Side-chain requirements of a nanobody directed at a Trinickia DUF3022 protein

The site considered here, on a DUF3022 domain-containing protein from Trinickia, places aromatic and aliphatic side chains among hydroxyls, charges and exposed peptide groups. A binder must cover the nonpolar surface without stripping water from polar atoms that it cannot then pair. All structures and binding effects described here are computed, not measured.

The target sequence, possibly one domain of the protein, is: MTAALDVRPSVVEIEHALSKSFPYPSTAITHVTDSRGVVTIRVSWVASAATMSILDSRCALNLVFEPEATARYAALRGADRLRAREGLRTLAEDEVRAHLPTGDSDLTECNLTVGVRASTIDEAVRGRA

The starting nanobody is: EVQLAESGGGLVEPGGSLRLSCAASGRISGINQVGWGRQAPGKQRELVATILFTFLTRYVDSVKGRFTISRDNAKNTVYLQMNSLKPEDTAVYYCNALVQVGSDRYEHSWGQGTQVTVSS

Predicted starting complex, target first:
């Protein structure tokens, strides 16, 4: 039985970067790793879309890392590693900005998923376009 | 539990500018959504600008391009920059925060309001 890749330090770094945009404690950031080494970082919060009434929308953004993406990040050093986790934070912000439903939207659409591939890590190192 | 106090309202001519400030008595750094609402005479109070987290701003169409919301978590303050003011912007303006009041319960907290009057 191959032990799961120890990605804990890399995941913690990425979660910390995400917390700059999605702050604890009003936002929960957690992760799971499946048997194939896929890491999912889940950012969850409560938001209201209505002006004068509380509409309890439970929202989440899931960043789903292929094992190759996690390995690519873990191999980075120095400034490239910093740029990568900051680029992932920017990617998360952009996904929320582009796709978070408004108050008139179906609440079931408040669960966003972004696949993170090795190429995604490379793009994050280069910065936003 | 968070108390909000607005300032910066006043009387201005059409086309003028005002900057509203909202001082919070509690920490707003852990509050995901803050905003500004307004209530014109004879109308319902409406949110006109919100900021979710530090980066997602939303505006009603009637103020887009003219109003800018910002927050300074270190100063526990929310701002509304209001440019190109029109008589239709006349209202009491209220600071707003979406606060957790129970383990799974959220409420809008509102300030007392500051009057903005745009008079031709």
């Amino acid at each position: 039985m191959t032990a799961a890749l120890d990605v804990r330090p890399s995941v913690v770094e990425i979660e910390h970067a995400l917390s700059k945009s999605f702050p604890y404690p009003s936002t929960a950031i957690t992760h799971v790793t499946d048997s194939r080494g896929v890491v999912t970082i889940r950012v969850s919060w409560v938001a209201s879309a209505a002006t004068m009434s509380i509409l309890d929308s439970r929202c989440a953004l899931n960043l789903v890392f292929e094992p190759e993406a996690t390995a690519r990040y873990a191999a980075l050093r120095g400034a490239d590693r910093l740029r990568a986790r900051e680029g992932l934070r920017t990617l998360a912000e952009d996904e929320v900005r582009a796709h978070l439903p408004t108050g008139d939207s179906d609440l079931t659409e408040c669960n966003l998923t972004v696949g993170v591939r090795a190429s995604t890590i490379d793009e994050a190192v280069r910065g936003r376009a | 539990e968070v108390q909000l106090a607005e300032s910066g309202g006043g009387l201005v001519e059409p086309g003028g500018s005002l900057r509203l400030s909202c001082a919070a008595s509690g920490r707003i750094s852990g509050i995901n959504q803050v905003g500004w609402g307004r209530q014109a005479p004879g109308k319902q109070r409406e949110l006109v600008a919100t900021i979710l987290f530090t980066f997602l701003t939303r505006y009603v169409d009637s103020v887009k391009g003219r109003f800018t919301i910002s927050r300074d978590n270190a100063k526990n303050t929310v701002y509304l920059q209001m440019n190109s003011l029109k008589p239709e912007d006349t209202a009491v303006y209220y600071c707003n925060a979406l606060v957790q009041v129970g383990s799974d319960r959220y409420e809008h907290s509102w300030g007392q309001g500051t009057q903005v009057t745009v008079s031709s």

Numbering is sequential along each chain and follows no antibody scheme. Each mutant is built from the current lead, initially the starting nanobody, and compared with it. Substitutions always refer to the binder.

1. The first mutant combines Gly30Lys with Phe55Leu. Gly30, in CDR1, hydrogen-bonds through its backbone to target Ser26, while Phe55, in CDR2, lies against target Ser21, Phe22, Glu93 and Val96. The prediction suggests much poorer binding. No reliable complex emerges; leucine may cover too little of the ring's patch, although the lysine could also be responsible.

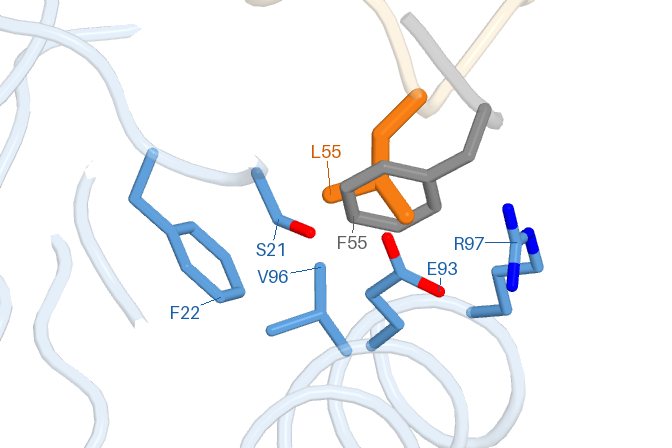
Phe55Leu beside target Ser21, Phe22, Glu93 and Val96, with the old side chain gray, the new one orange and target residues blue. Each close-up shows one of several predicted models, with close polar atoms joined by dashes; the discussion ignores those that don't recur across predictions.

2. Asn32Gln in CDR1 accompanies Ser103Glu in CDR3. Asn32 hydrogen-bonds to target Ser26 and Thr27, whereas Ser103 has no lasting contact. Once these are made, the binder is predicted to grip more tightly, and it becomes the current lead. Gln32 rests on target Ser26 and hydrogen-bonds to the Val46 backbone, while Glu103 finds no steady partner. The binder shifts, losing the Gly30 bond but bringing its Thr54 to target Pro23 and the Ser21 backbone. The longer amide plausibly favors this seating, though its effect is not isolated.

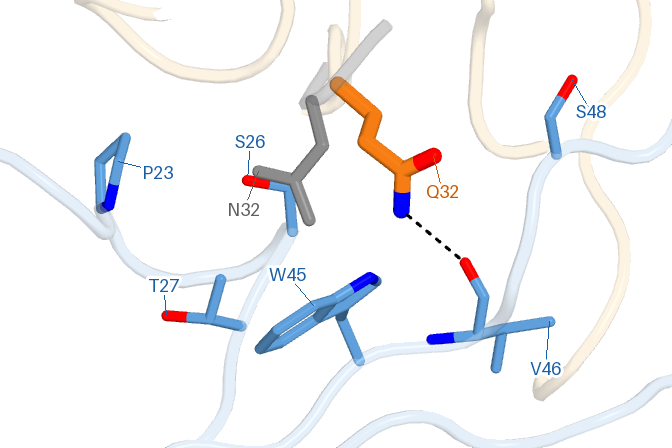
Asn32Gln near target Ser26, Thr27 and Val46.

3. Ile31Met is paired with Tyr106Leu. Ile31 only grazes target Ser26, and Tyr106, in CDR3, leans on target Val46. On this prediction, the pair makes binding stronger, and both are carried forward. Met31 remains peripheral, Leu106 touches target Val46 and Ser48, and binder Thr54 settles against target Ser21. A compact aliphatic group may fit this surface better than a phenol.

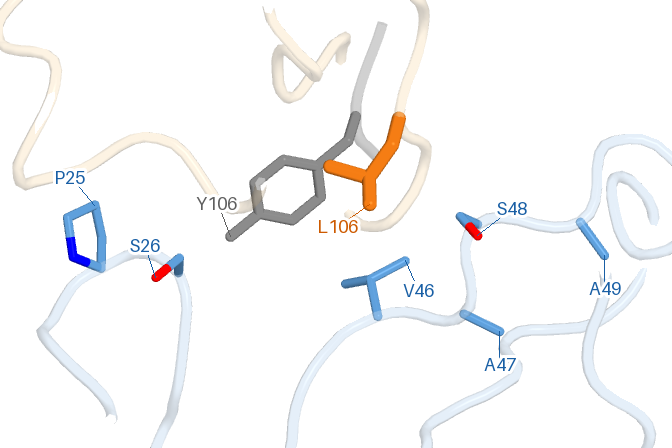
Tyr106Leu near target Val46, Ala47 and Ser48.

4. Leu52Arg and Phe53Met alter neighboring CDR2 positions. Leu52 brushes target Leu100, and Phe53 sits against target Phe22, Thr27 and Trp45. The mutant is predicted to underperform the current lead badly, and its placement is uncertain. Methionine gives up a flat face suited to aromatic neighbors, and arginine brings charge near a leucine; either could be costly.

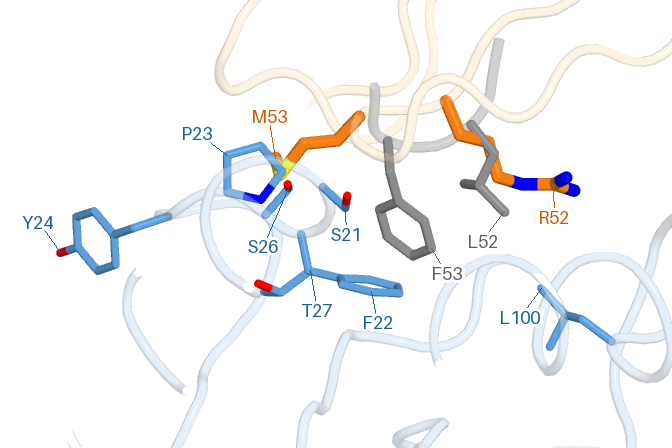
Phe53Met and Leu52Arg, laid onto the earlier pose, near target Phe22, Thr27 and Leu100.

5. Phe53Trp comes with Arg58Glu. Phe53 occupies the aromatic patch just described, while binder Arg58, also in CDR2, hydrogen-bonds to the backbone of target Leu100 and touches Thr102. In the model, these render the binder far less sticky, with no dependable binding mode. The indole may be too bulky, and glutamate cannot donate a hydrogen bond to a backbone carbonyl as arginine can.

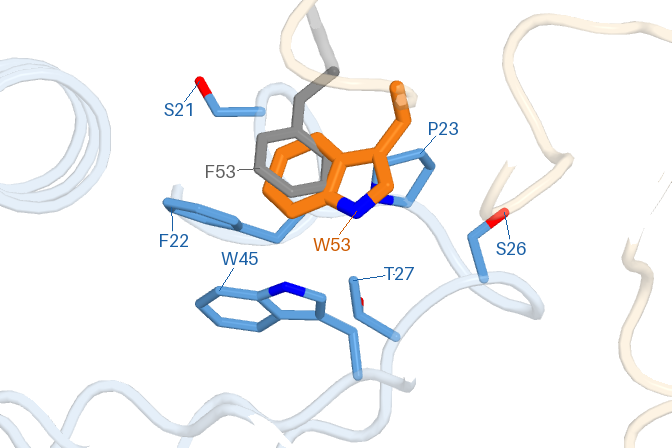
Phe53Trp near target Phe22, Thr27 and Trp45.

6. Phe55Arg is combined with Arg105Lys. Phe55 contacts target Ser21, Phe22, Glu93 and Val96, whereas Arg105, in CDR3, scarcely reaches target Val46. With both in the sequence, predicted affinity is much lower, and no trustworthy complex forms. Although target Glu93 offers an opposite charge, arginine is probably a poor cover for the adjacent Phe22 and Val96.

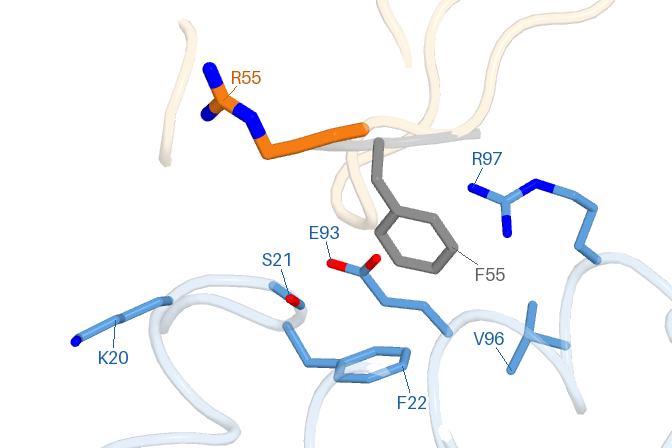
Phe55Arg, laid onto the earlier pose, near target Phe22, Glu93 and Val96.

7. Met31Ile restores the original residue, alongside Arg105Lys. Met31 and Arg105 make only glancing contact with target Ser26 and Val46, respectively. The calculation suggests better binding, and this mutant becomes the current lead. Both new side chains stay marginal, so their own contacts do not explain the gain. Elsewhere, binder Ser29 meets target Pro25, binder Gln100 meets target Val46, and binder Arg58 bonds to the target Pro101 backbone. Since Lys105 is tolerated here, Phe55Arg probably caused the preceding loss.

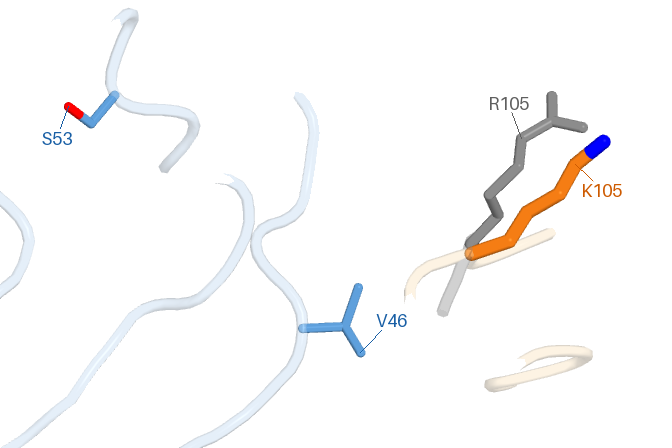
Arg105Lys near target Val46 and Ser53.

8. Phe53Leu and Phe55Val replace the rings that meet target Trp45 and Val96, respectively, and share target Phe22. Once they are made, the binder is expected to grip far more loosely than the current lead. The model cannot place it with confidence, which suggests that smaller aliphatic groups do not fill this region, hydrophobic though they are.

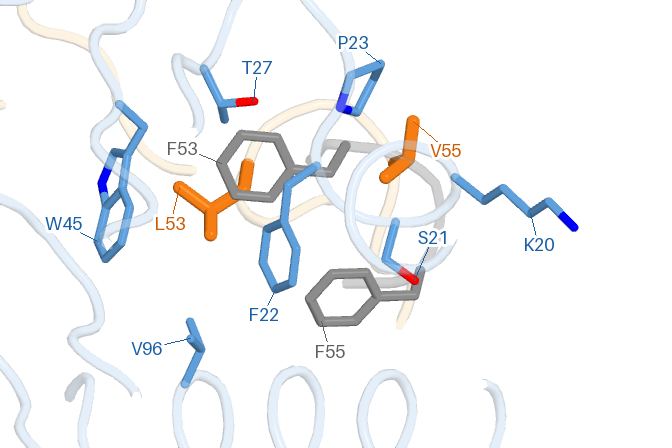
Phe53Leu and Phe55Val near target Phe22, Trp45 and Val96.

9. Ile31Leu accompanies Phe55Tyr. Ile31 skims target Ser26, and Phe55 spans target Ser21, Phe22, Glu93 and Val96. On this prediction, binding becomes much weaker. Leu31 stays peripheral, while Tyr55 hydrogen-bonds to the target Glu93 backbone and trades Val96 for Arg97. Binder Gly30 and Thr54 gain backbone bonds, but Ser29 leaves target Pro25 and binder Arg58 releases target Leu100. The hydroxyl may displace the ring at a cost that new hydrogen bonds do not repay.

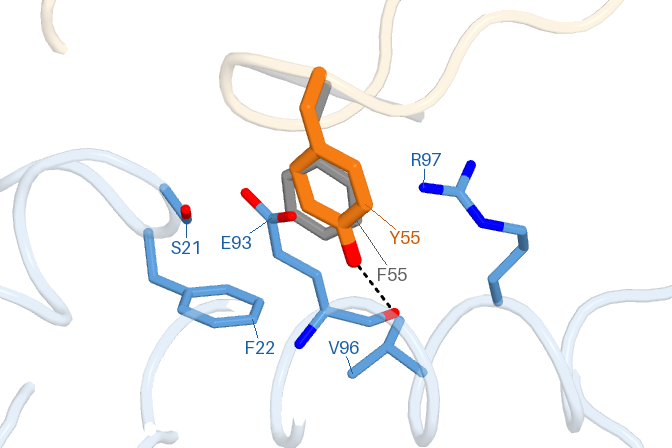
Phe55Tyr near target Glu93, Val96 and Arg97.

10. Phe55Tyr is now paired with Leu106Ser. Phe55 covers the patch around target Phe22 and Val96, and Leu106 touches target Val46 and Ser48. The modelled binder falls far short of the current lead. It shifts, leaving Tyr55 with only target Ser21 and Glu93, and Ser106 with only Val46. Binder Thr54 loses its bonds to the target Lys20 and Ser21 backbone. Reduced nonpolar burial probably outweighs new contacts at target Trp45 and Ala50.

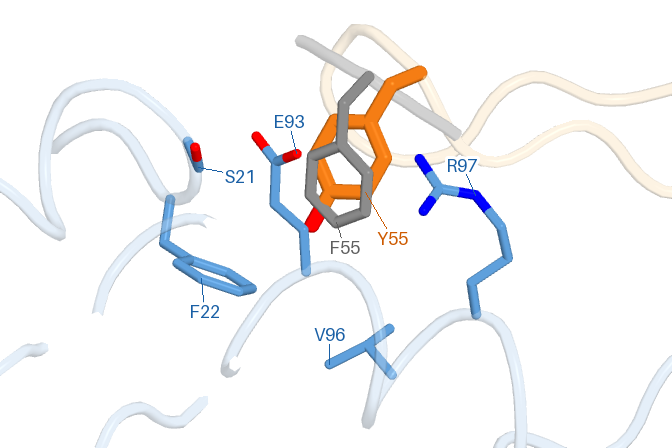
Phe55Tyr near target Ser21, Phe22 and Glu93.

11. Gly30Asp comes with Leu106Trp. Gly30 lightly touches target Pro25 and Ser26, while Leu106 rests on target Val46 and Ser48. The pair is predicted to render the binder far less sticky. Asp30 has no stable partner, Trp106 moves to target Ser26, and the shifted binder loses its Ser29 and Gln100 contacts. The indole seems too large for leucine's place, though the aspartate may contribute.

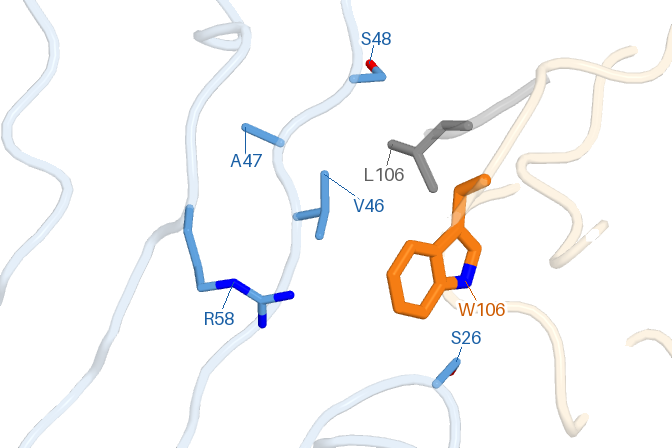
Leu106Trp near target Ser26, Val46 and Ser48.

12. Gln32Asn is combined with Asp104Gly. Gln32 touches target Ser26 and bonds to the Val46 backbone, and Asp104, in CDR3, forms a salt bridge with target Arg58. With these in the sequence, computed affinity is much lower. Asn32 bonds to target Ser26 instead, Gly104 only grazes target Val46 and Asp56, and the binder's contacts through Ser29 and Gln100 lapse. Losing the ion pair and shortening the amide are both plausible causes.

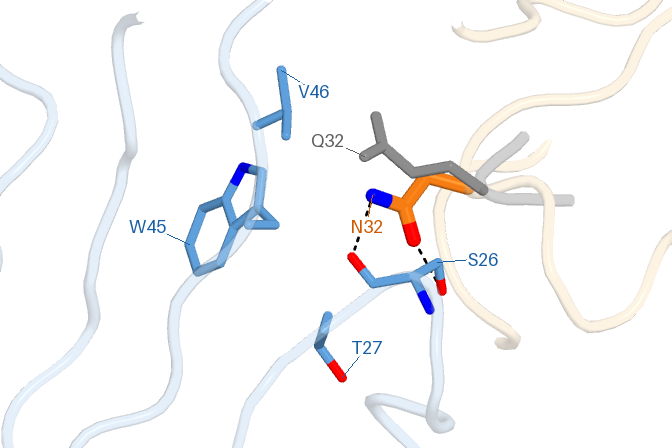
Gln32Asn near target Ser26, Thr27 and Val46.

13. Phe55His accompanies Leu56Ile in CDR2. Phe55 adjoins target Phe22 and Val96, and Leu56 lies along target Arg97. The prediction indicates much poorer binding, without a credible arrangement of the chains. Imidazole may be too small and polar for this patch, although isoleucine's branching could also disturb the loop.

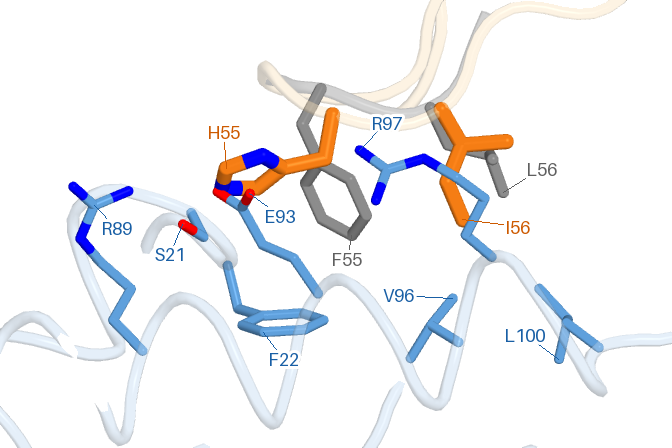
Phe55His and Leu56Ile, laid onto the earlier pose, near target Phe22, Val96 and Arg97.

14. Leu52Asn is paired with Gln100Arg in CDR3. Leu52 just reaches target Leu100, and binder Gln100 rests against target Val46. Once these are made, the predicted grip is far looser, and the binder's position is unresolved. Arginine may be repelled by target Arg58 nearby, or Leu52 may support CDR2 in a way that its slight contact conceals.

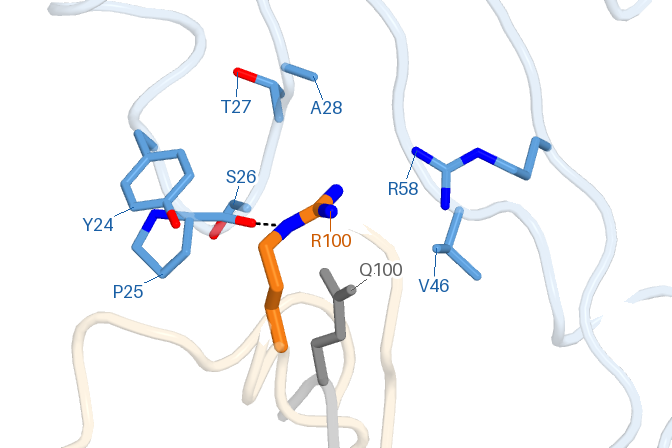
Gln100Arg near target Ser26, Val46 and Arg58.

15. Arg58Val comes with Leu106Gly. Binder Arg58 bonds to the backbone of target Leu100 and Pro101 and touches Thr102; Leu106 contacts target Val46 and Ser48. On this prediction, binding is much weaker. Val58 retains only target Thr102, and the Gly106 backbone bonds to target Asp56. The binder shifts, its His108 gaining target Ser48 as Ser29 and Gln100 disengage. Removing a hydrogen-bond donor and a nonpolar contact together probably unseats it.

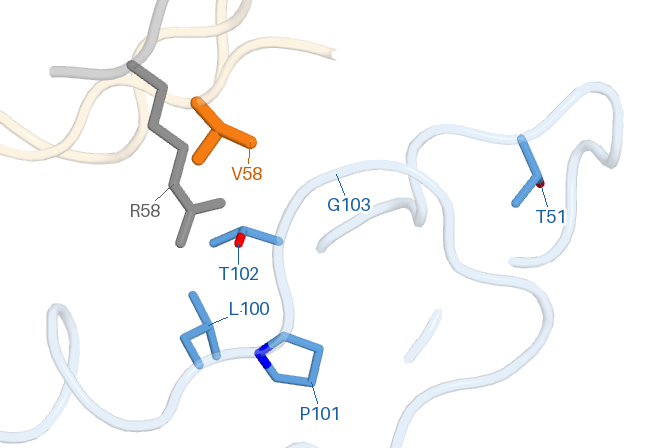
Arg58Val near target Leu100, Pro101 and Thr102.

The best design is mutant 7, which carries Asn32Gln, Ser103Glu, Arg105Lys and Tyr106Leu. It is predicted to bind far better than the starting nanobody, through a confidently modelled interface.

Its sequence is: EVQLAESGGGLVEPGGSLRLSCAASGRISGIQQVGWGRQAPGKQRELVATILFTFLTRYVDSVKGRFTISRDNAKNTVYLQMNSLKPEDTAVYYCNALVQVGEDKLEHSWGQGTQVTVSS

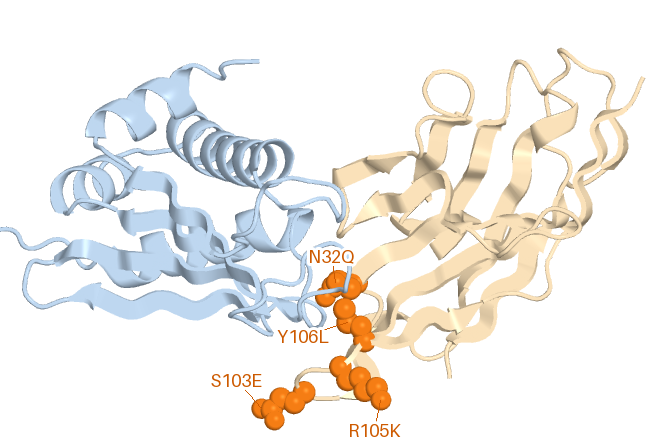
The final complex, with the target pale blue, the binder pale orange and side chains that differ from the start as orange spheres.

Because every mutant carries paired substitutions, preferences at single positions remain inferences. The predictions favor a CDR2 core of phenylalanines at binder positions 53 and 55, covering target Phe22, Trp45 and Val96, with leucines retained at 52 and 56. Around this core they favor polar groups that reach the target backbone: Thr54 to Lys20 and Ser21, Arg58 to Leu100 and Pro101, and Gln32 to Val46. In CDR3 they favor an acid at 104 opposite target Arg58, a neutral Gln100, and a medium aliphatic residue at 106 against target Val46 and Ser48. Binder Ser29 adds contact with target Pro25, while positions 31 and 105 touch little.

The predictions argue against resizing either phenylalanine or making it more polar, even by a hydroxyl. They also disfavor charge at binder position 30, loss of the binder's Arg58 or Asp104, and very small or bulky residues at 106.